Nanobody design against a bacterial HTH cro/C1-type domain-containing protein

Target sequence: MENLKYNKIKVALAERDLSNKWLANKLGKTEMTVSRWVSNKCQPTIETLYKIAFVLEMEAKDLLSPIETLSNNKY

Starting nanobody, numbered sequentially rather than by an antibody scheme: QVQLQQSGGGLVQAGGSLRLSCAASGRTDRIAVTGWFRQAPGKEREFVGGILLIFDFTTYADSVRGRFTISRDDAKATVYLQMNSLKPEDTAVYYCATNDPSRVVVSPSSLDIWGQGTQVTVSS

Predicted starting complex, target first:
């Protein structure tokens, strides 16, 4: 099964033409750590999600995928 | 309601240091974010750095990272911008800004309350 896309960090970076390296530097994290978040292989802590939203100038809630996009069930 | 009073600017030679202050008054218990911005003549205002107060997390524009440091004194409801290794290109009017206490704001673009501005001039 594919990893569920719980977070939208990849989309948020792409929309702003920013790299994983840029985000890693802003947060004091490694590029590998950010890459794993971006690919949804792991998730940032909730605290880190607020920090990500802060540096990206967006609300933390908007980095979470709507439940509809996580479900394989169809109406 | 929150008001911001700025102080600490002035004229300094390149390589020098200044500390700016941003003192909040009023309903300061709900301030979550303080940001620092600057505007040079004829240019758009740009973000310098900010602090998420609850997490004591700071971030800076690339142009100032390593030279500028944000700190706070909660007893005085004051946030500071320590500016070291100043360059002529740092010359600008510096502003601090905070979120409206009635909002949960985690973005520099959502800051509603602004200080009056402080001139910083760095000579060659």
């Amino acid at each position: 099964m594919e990893n569920l896309k719980y977070n939208k960090i990849k989309v948020a970076l792409a929309e702003r033409d920013l790299s994983n390296k840029w985000l890693a530097n802003k947060l004091g994290k490694t590029e590998m750590t950010v890459s794993r978040w971006v690919s949804n292989k792991c998730q940032p802590t909730i605290e880190t999600l607020y920090k990500i939203a802060f540096v990206l100038e967006m609300e933390a809630k908007d980095l979470l995928s709507p439940i509809e996009t996580l479900s394989n069930n169809k109406y | 309601q929150v008001q911001l009073q700025q102080s600490g600017g002035g004229l300094v030679q390149a390589g020098g240091s200044l500390r700016l202050s941003c003192a909040a008054s009023g309903r300061t218990d709900r301030i979550a974010v303080t940001g620092w911005f600057r505007q040079a003549p004829g240019k758009e205002r740009e973000f310098v750095g900010g602090i998420l107060l609850i997490f004591d997390f700071t971030t800076y524009a690339d142009s100032v990272r390593g030279r500028f440091t944000i700190s706070r004194d909660d007893a005085k409801a004051t946030v500071y911008l320590q500016m070291n290794s100043l360059k002529p290109e740092d010359t600008a009017v510096y502003y601090c800004a905070t979120n409206d206490p009635s909002r949960v704001v985690v973005s520099p673009s959502s800051l509603d309350i602004w200080g009056q501005g402080t001139q910083v001039t760095v000579s060659s």

All structures were modeled, and every binding outcome is a prediction from those models rather than a measurement.

The first variant, Val104→Ile, Val105→Asn and Val106→Ile in the binder's CDR3, ranked about level with the starting design, which remained the template. Asn105 gained a hydrogen bond to target Glu59, which valine's side chain could not make. Ile106 lay against target Tyr50 as valine had, and position 104 still made no lasting contact.

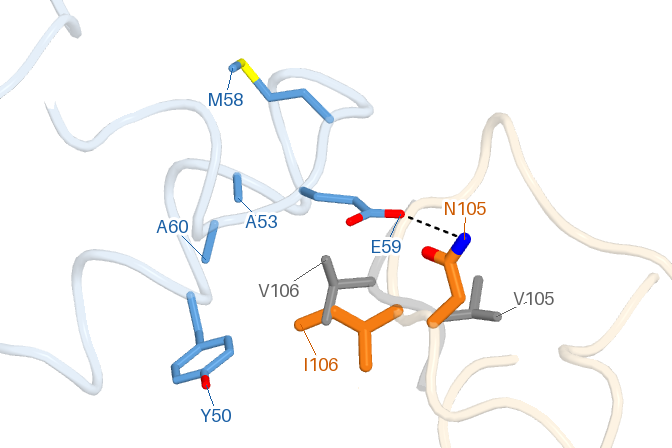
Val106→Ile and Val105→Asn near target Tyr50, Met58 and Glu59, with old side chains gray, new ones orange and target residues blue. Throughout, dashed lines are the polar contacts of just the one model drawn; the text goes by what most predictions agree on, which may be fewer bonds.

Arg103→Ser, Val105→Asn, Val106→Ile and Ser107→Ala ranked higher and became the template. CDR3 now met the target's loop differently: Ala107 lay against Met58 and Glu59, where serine had touched Glu57. Binder residues 106 and 107 made backbone hydrogen bonds to Glu59, and Asn105 rested against it, while position 103 stayed free. This closer fit may explain the gain, though no single mutation could be credited.

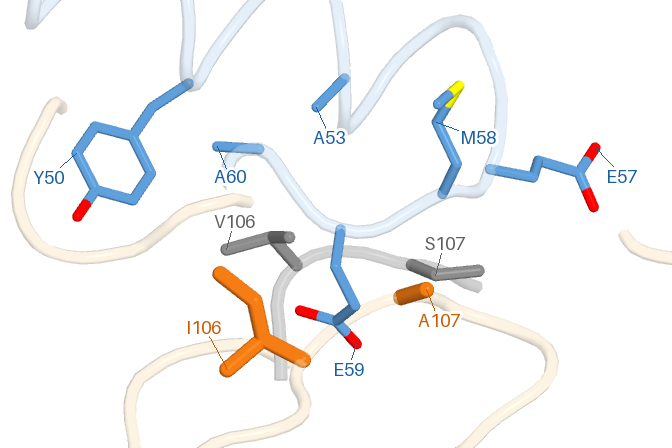
Ser107→Ala and Val106→Ile near target Tyr50, Glu57, Met58 and Glu59.

Val33→Ile, Leu52→Pro and Asn105→Ser ranked far lower, and no reliable complex was found. In the template, Val33 of CDR1 and Leu52 of CDR2 both met target Phe54, with Leu52 also reaching Tyr50. Proline may have distorted CDR2 while shortening its reach toward these rings.

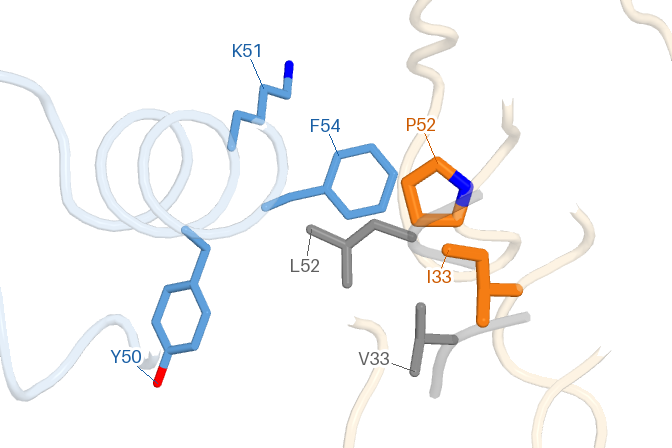
Leu52→Pro and Val33→Ile near target Tyr50, Lys51 and Phe54.

The calculation strongly disfavored Phe57→Glu, Asn105→Lys and Ile106→Leu, and could not place the binder with confidence. Phe57 in CDR2 had covered target Leu27, Lys51, Phe54 and Val55. Burying a charge on that largely nonpolar surface would probably be costly, although both CDR3 mutations also altered residues that had engaged target Glu59.

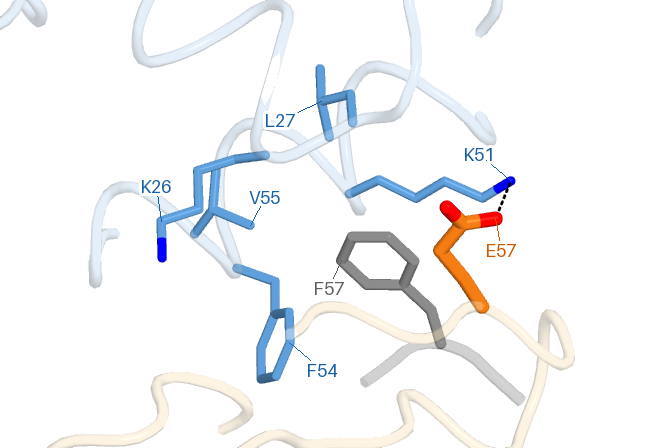
Phe57→Glu near target Leu27, Lys51, Phe54 and Val55.

With Leu52→Val, Phe57→Tyr and Asn105→Gly, predicted binding was much worse and the pose was uncertain. Valine has less reach toward target Phe54, tyrosine brings a hydroxyl to a hydrophobic patch, and glycine removes the side chain that met target Glu59. Any of these could have contributed.

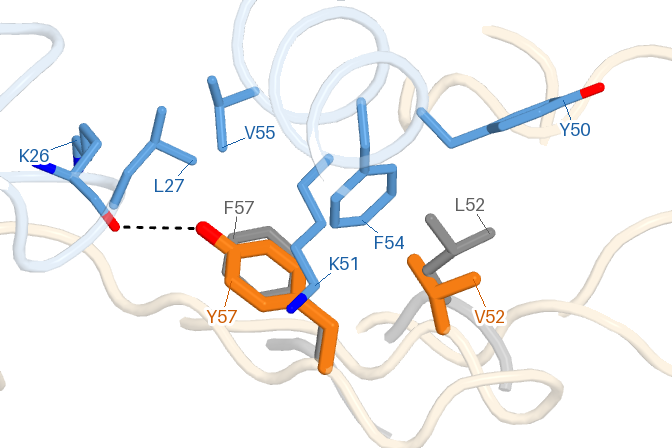
Phe57→Tyr and Leu52→Val near target Tyr50, Lys51, Phe54 and Val55.

Leu52→Pro, Phe57→Ile and Thr59→Ser also ranked far lower, without a dependable pose. All three original CDR2 residues had touched target Phe54, and the latter two also met Val55. Smaller replacements probably left that surface poorly covered.

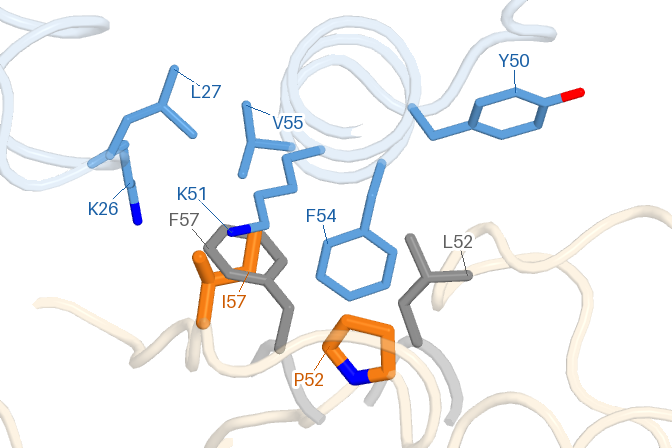
Phe57→Ile and Leu52→Pro near target Leu27, Tyr50, Phe54 and Val55.

Gly50→Arg, Ile51→Thr, Leu52→Trp and Asn105→Arg were heavily disfavored, and the model settled on no clear binding mode. Binder Gly50 and Ile51 had only grazed target Phe54. Arginine and tryptophan may have crowded the space around that ring, where glycine and leucine had fitted.

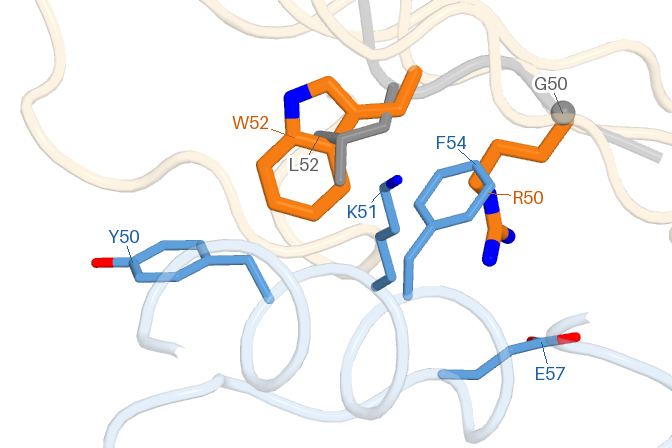
Leu52→Trp and Gly50→Arg near target Tyr50, Lys51, Phe54 and Glu57.

Phe57→Met with Ser109→Gly ranked lower. Methionine kept contact with target Lys51 and Phe54 but lost Leu27 and Val55, suggesting that a flexible chain covered the patch less well than a ring. Gly109 gave up a faint contact with target Glu57. Binder Asp62 lost its salt bridge to target Lys26, and Ile106 its backbone bond to target Glu59. New hydrogen bonds from binder Thr59 and Ser103 apparently did not compensate.

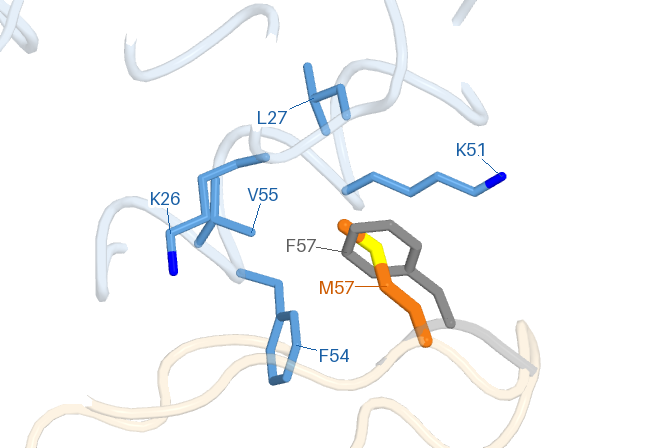
Phe57→Met near target Leu27, Lys51, Phe54 and Val55.

Pro101→Ser with Val104→Ile was predicted to bind better and became the template. Valine had only brushed target Glu59, whereas Ile104 lay against Tyr50, Ala53 and Glu59 and made a backbone hydrogen bond to the last. Binder Ser103 also bonded to Glu59, Asn105 bonded to the backbone of target Glu57, and Ile106 traded its Glu59 bond for contact with target Phe54. The Asp62 salt bridge was lost. Ser101 made no lasting contact, but removing proline may have let CDR3 rearrange, since Ile104 had not engaged the target in the first variant.

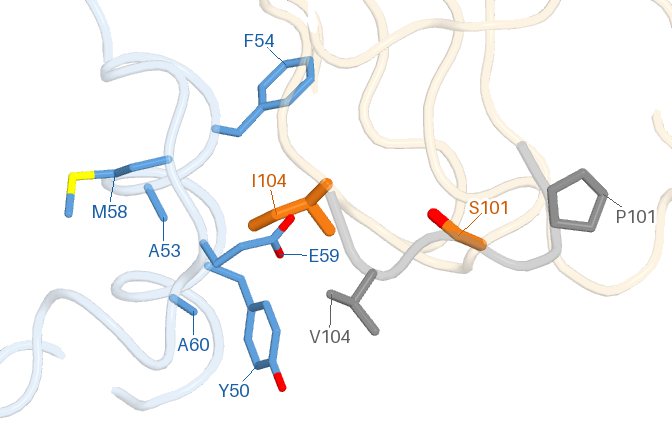
Val104→Ile and Pro101→Ser near target Tyr50, Ala53 and Glu59, with the old binder laid onto the new pose.

Phe55→Trp and Ser103→Phe together ranked far lower. In CDR2, tryptophan met the same target residues as phenylalanine: Glu47, Tyr50 and Lys51. Phe103, lacking a hydroxyl, lost the hydrogen bond to target Glu59, and Ile104 also came away from that residue. The Asp62 salt bridge returned, but the looser CDR3 probably mattered more.

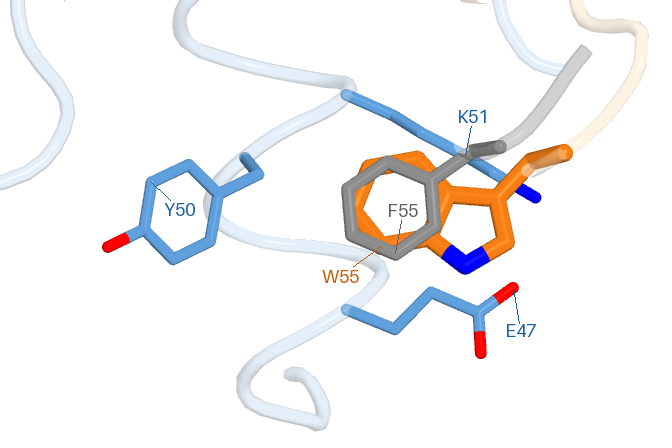
Phe55→Trp near target Glu47, Tyr50 and Lys51.

Predicted binding fell sharply with Val33→Leu, Phe57→Glu and Ile104→Met, which yielded no trustworthy complex. Glutamate again replaced a ring on the hydrophobic patch. The other mutations reshaped side chains that had met target Phe54 and Tyr50, respectively, so the cause could not be separated.

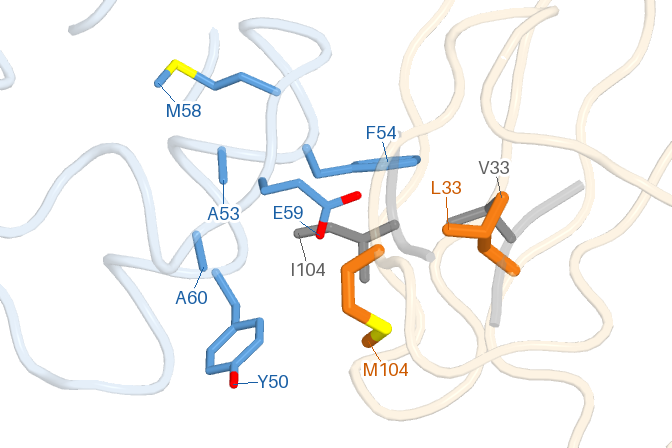
Ile104→Met and Val33→Leu near target Tyr50, Ala53, Phe54 and Glu59.

The variant carrying Ile51→Phe, Phe57→Leu, Asn105→Gln and Ile106→Leu was strongly disfavored, with its placement unresolved. Leucine lacks the flat face that binder Phe57 had presented to target Phe54 and Val55. The longer glutamine may also have been unable to reproduce Asn105's bond to the backbone of target Glu57.

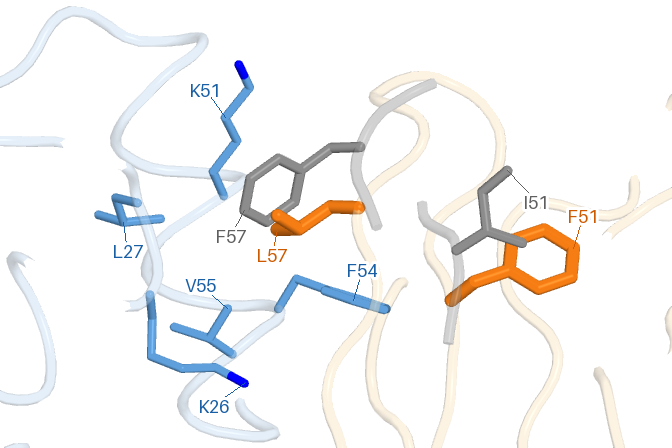
Phe57→Leu and Ile51→Phe near target Lys51, Phe54 and Val55.

Ser103→Glu with Asn105→Ser ranked lower. Glu103 put a negative charge beside target Glu59, probably replacing a hydrogen bond with repulsion. The shorter Ser105 only skimmed the target's loop and lost the bond to the Glu57 backbone. Binder Ile104 also let go of Glu59, although Asp62 gained bonds to target Trp22 and Lys26.

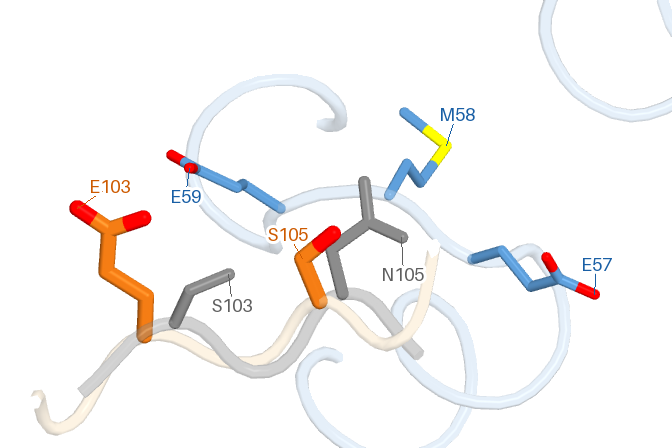
Asn105→Ser and Ser103→Glu near target Glu57, Met58 and Glu59.

Leu52→Phe, Phe57→Val, Thr59→Val and Asn105→Trp were predicted to bind much worse, and no convincing pose emerged. The mutations redistributed bulk over target Phe54 and put a large ring where asparagine had bonded to the target's loop. Hydrophobic character evidently did not suffice, perhaps because the shapes no longer matched.

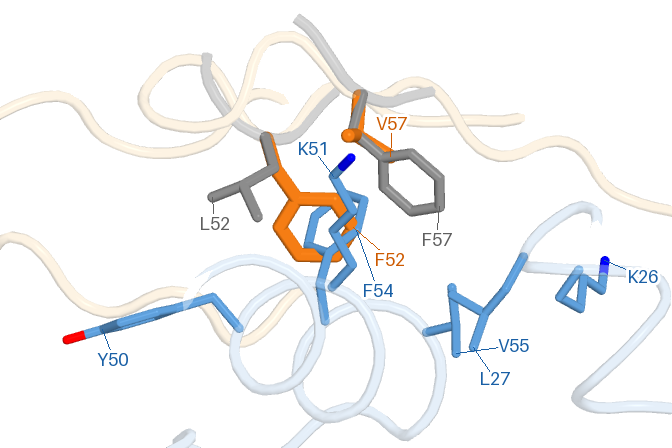
Phe57→Val and Leu52→Phe near target Tyr50, Phe54 and Val55, with the variant laid onto the earlier design's pose.

The ranking dropped steeply for Gly50→Leu, Leu52→Asn and Ile106→Val, which could not be placed reliably. All three positions had bordered target Phe54. Added bulk at 50, a polar amide at 52 and a shorter side chain at 106 could each have disturbed the fit around it.

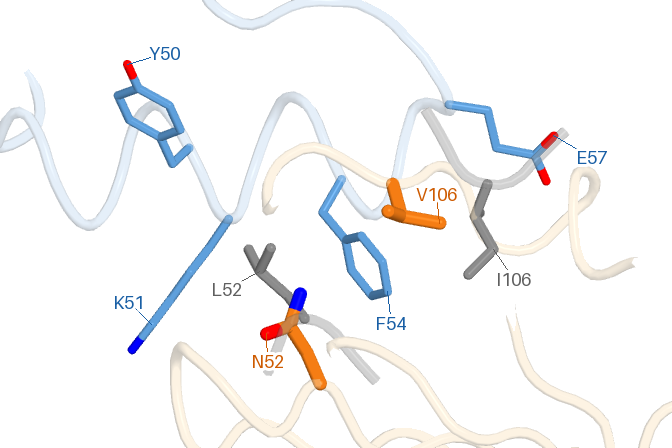
Leu52→Asn and Ile106→Val near target Tyr50, Phe54 and Glu57.

Ala32→Lys, Ile54→Ala and Asp112→Thr, one in each CDR, were favored by the calculation and became the template. None of these positions held a steady target contact before or after. Elsewhere, binder Asp62 regained its salt bridge to target Lys26, Asn105 added a backbone bond to target Glu59, and Leu52 lost contact with target Tyr50. The contacts did not reveal how the mutations caused the gain.

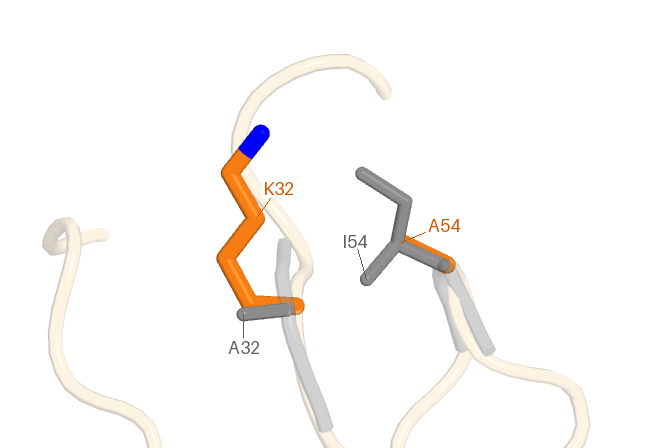
Ala32→Lys and Ile54→Ala, with no target residue close enough to be drawn.

Phe55→Trp with Ile106→Val ranked far lower. Trp55 kept the contacts with target Glu47, Tyr50 and Lys51, while Val106 kept target Phe54 but lost Glu57. Binder Asn105 also lost its close fit against Glu57, and Ile104 detached from target Glu59. That detachment occurred in both Trp55 variants, so the larger ring may have shifted the binder, though it was never tested alone.

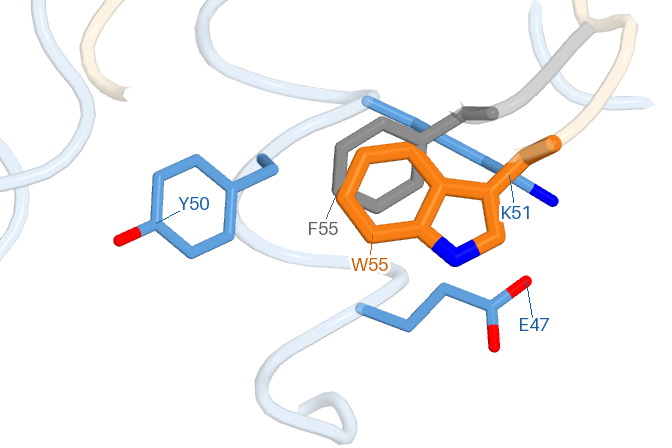
Phe55→Trp beside target Glu47, Tyr50 and Lys51.

For Leu52→Val, Phe55→Leu, Thr59→Ile and Ser103→Arg, predicted binding was far worse and the complex remained ill-defined. The smaller residues at 52 and 55 probably reduced coverage of target Phe54, Tyr50 and Lys51. Arginine could in principle pair with target Glu59, but it had made no lasting contact from this position in the starting design.

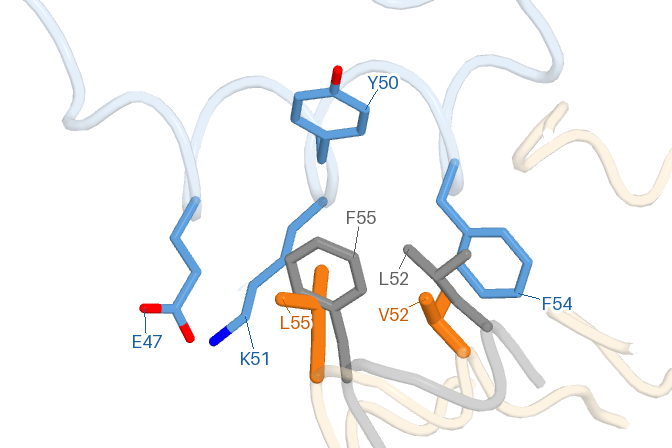
Phe55→Leu and Leu52→Val near target Glu47, Tyr50, Lys51 and Phe54.

The best design carried Ala32→Lys, Ile54→Ala, Pro101→Ser, Arg103→Ser, Val104→Ile, Val105→Asn, Val106→Ile, Ser107→Ala and Asp112→Thr. It ranked far higher than the starting nanobody, with a moderately confident predicted interface.

Final sequence: QVQLQQSGGGLVQAGGSLRLSCAASGRTDRIKVTGWFRQAPGKEREFVGGILLAFDFTTYADSVRGRFTISRDDAKATVYLQMNSLKPEDTAVYYCATNDSSSINIAPSSLTIWGQGTQVTVSS

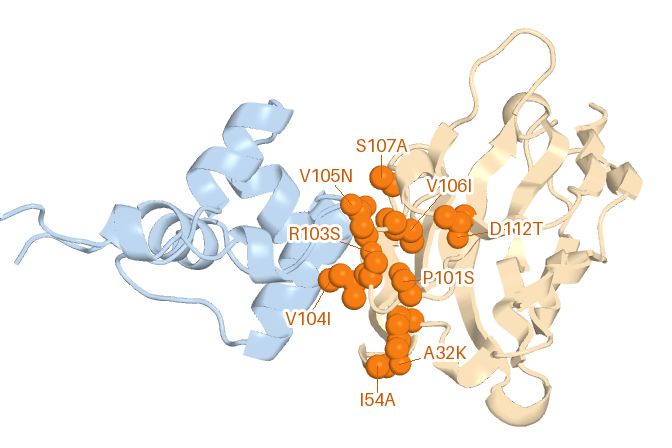
The whole final complex, with the target pale blue, the binder pale orange and side chains that differ from the start shown as orange spheres.

The predictions favored a closely fitted, largely nonpolar cover over target Phe54, supplied by binder Val33, Leu52, Phe57, Thr59 and Ile106. Phe57 also reached target Leu27, Lys51 and Val55, while binder Phe55 covered target Glu47, Tyr50 and Lys51. Every variant that replaced Leu52, Phe55 or Phe57 ranked lower, even with similar side chains, although each carried other mutations too.

Along the target's Glu57–Glu59 loop, the calculation favored uncharged CDR3 residues with side-chain and backbone hydrogen bonds: a small hydroxyl at 103, an isoleucine at 104 that also reached target Tyr50, a short amide at 105 and a small alanine at 107. Framework Tyr60 and Asp62 held target Lys26, though the salt bridge came and went without tracking the ranking. The predictions argued against charge at binder position 57, an acid beside target Glu59, bulk at binder position 50, and changes that pulled Ile104 away from the target's loop.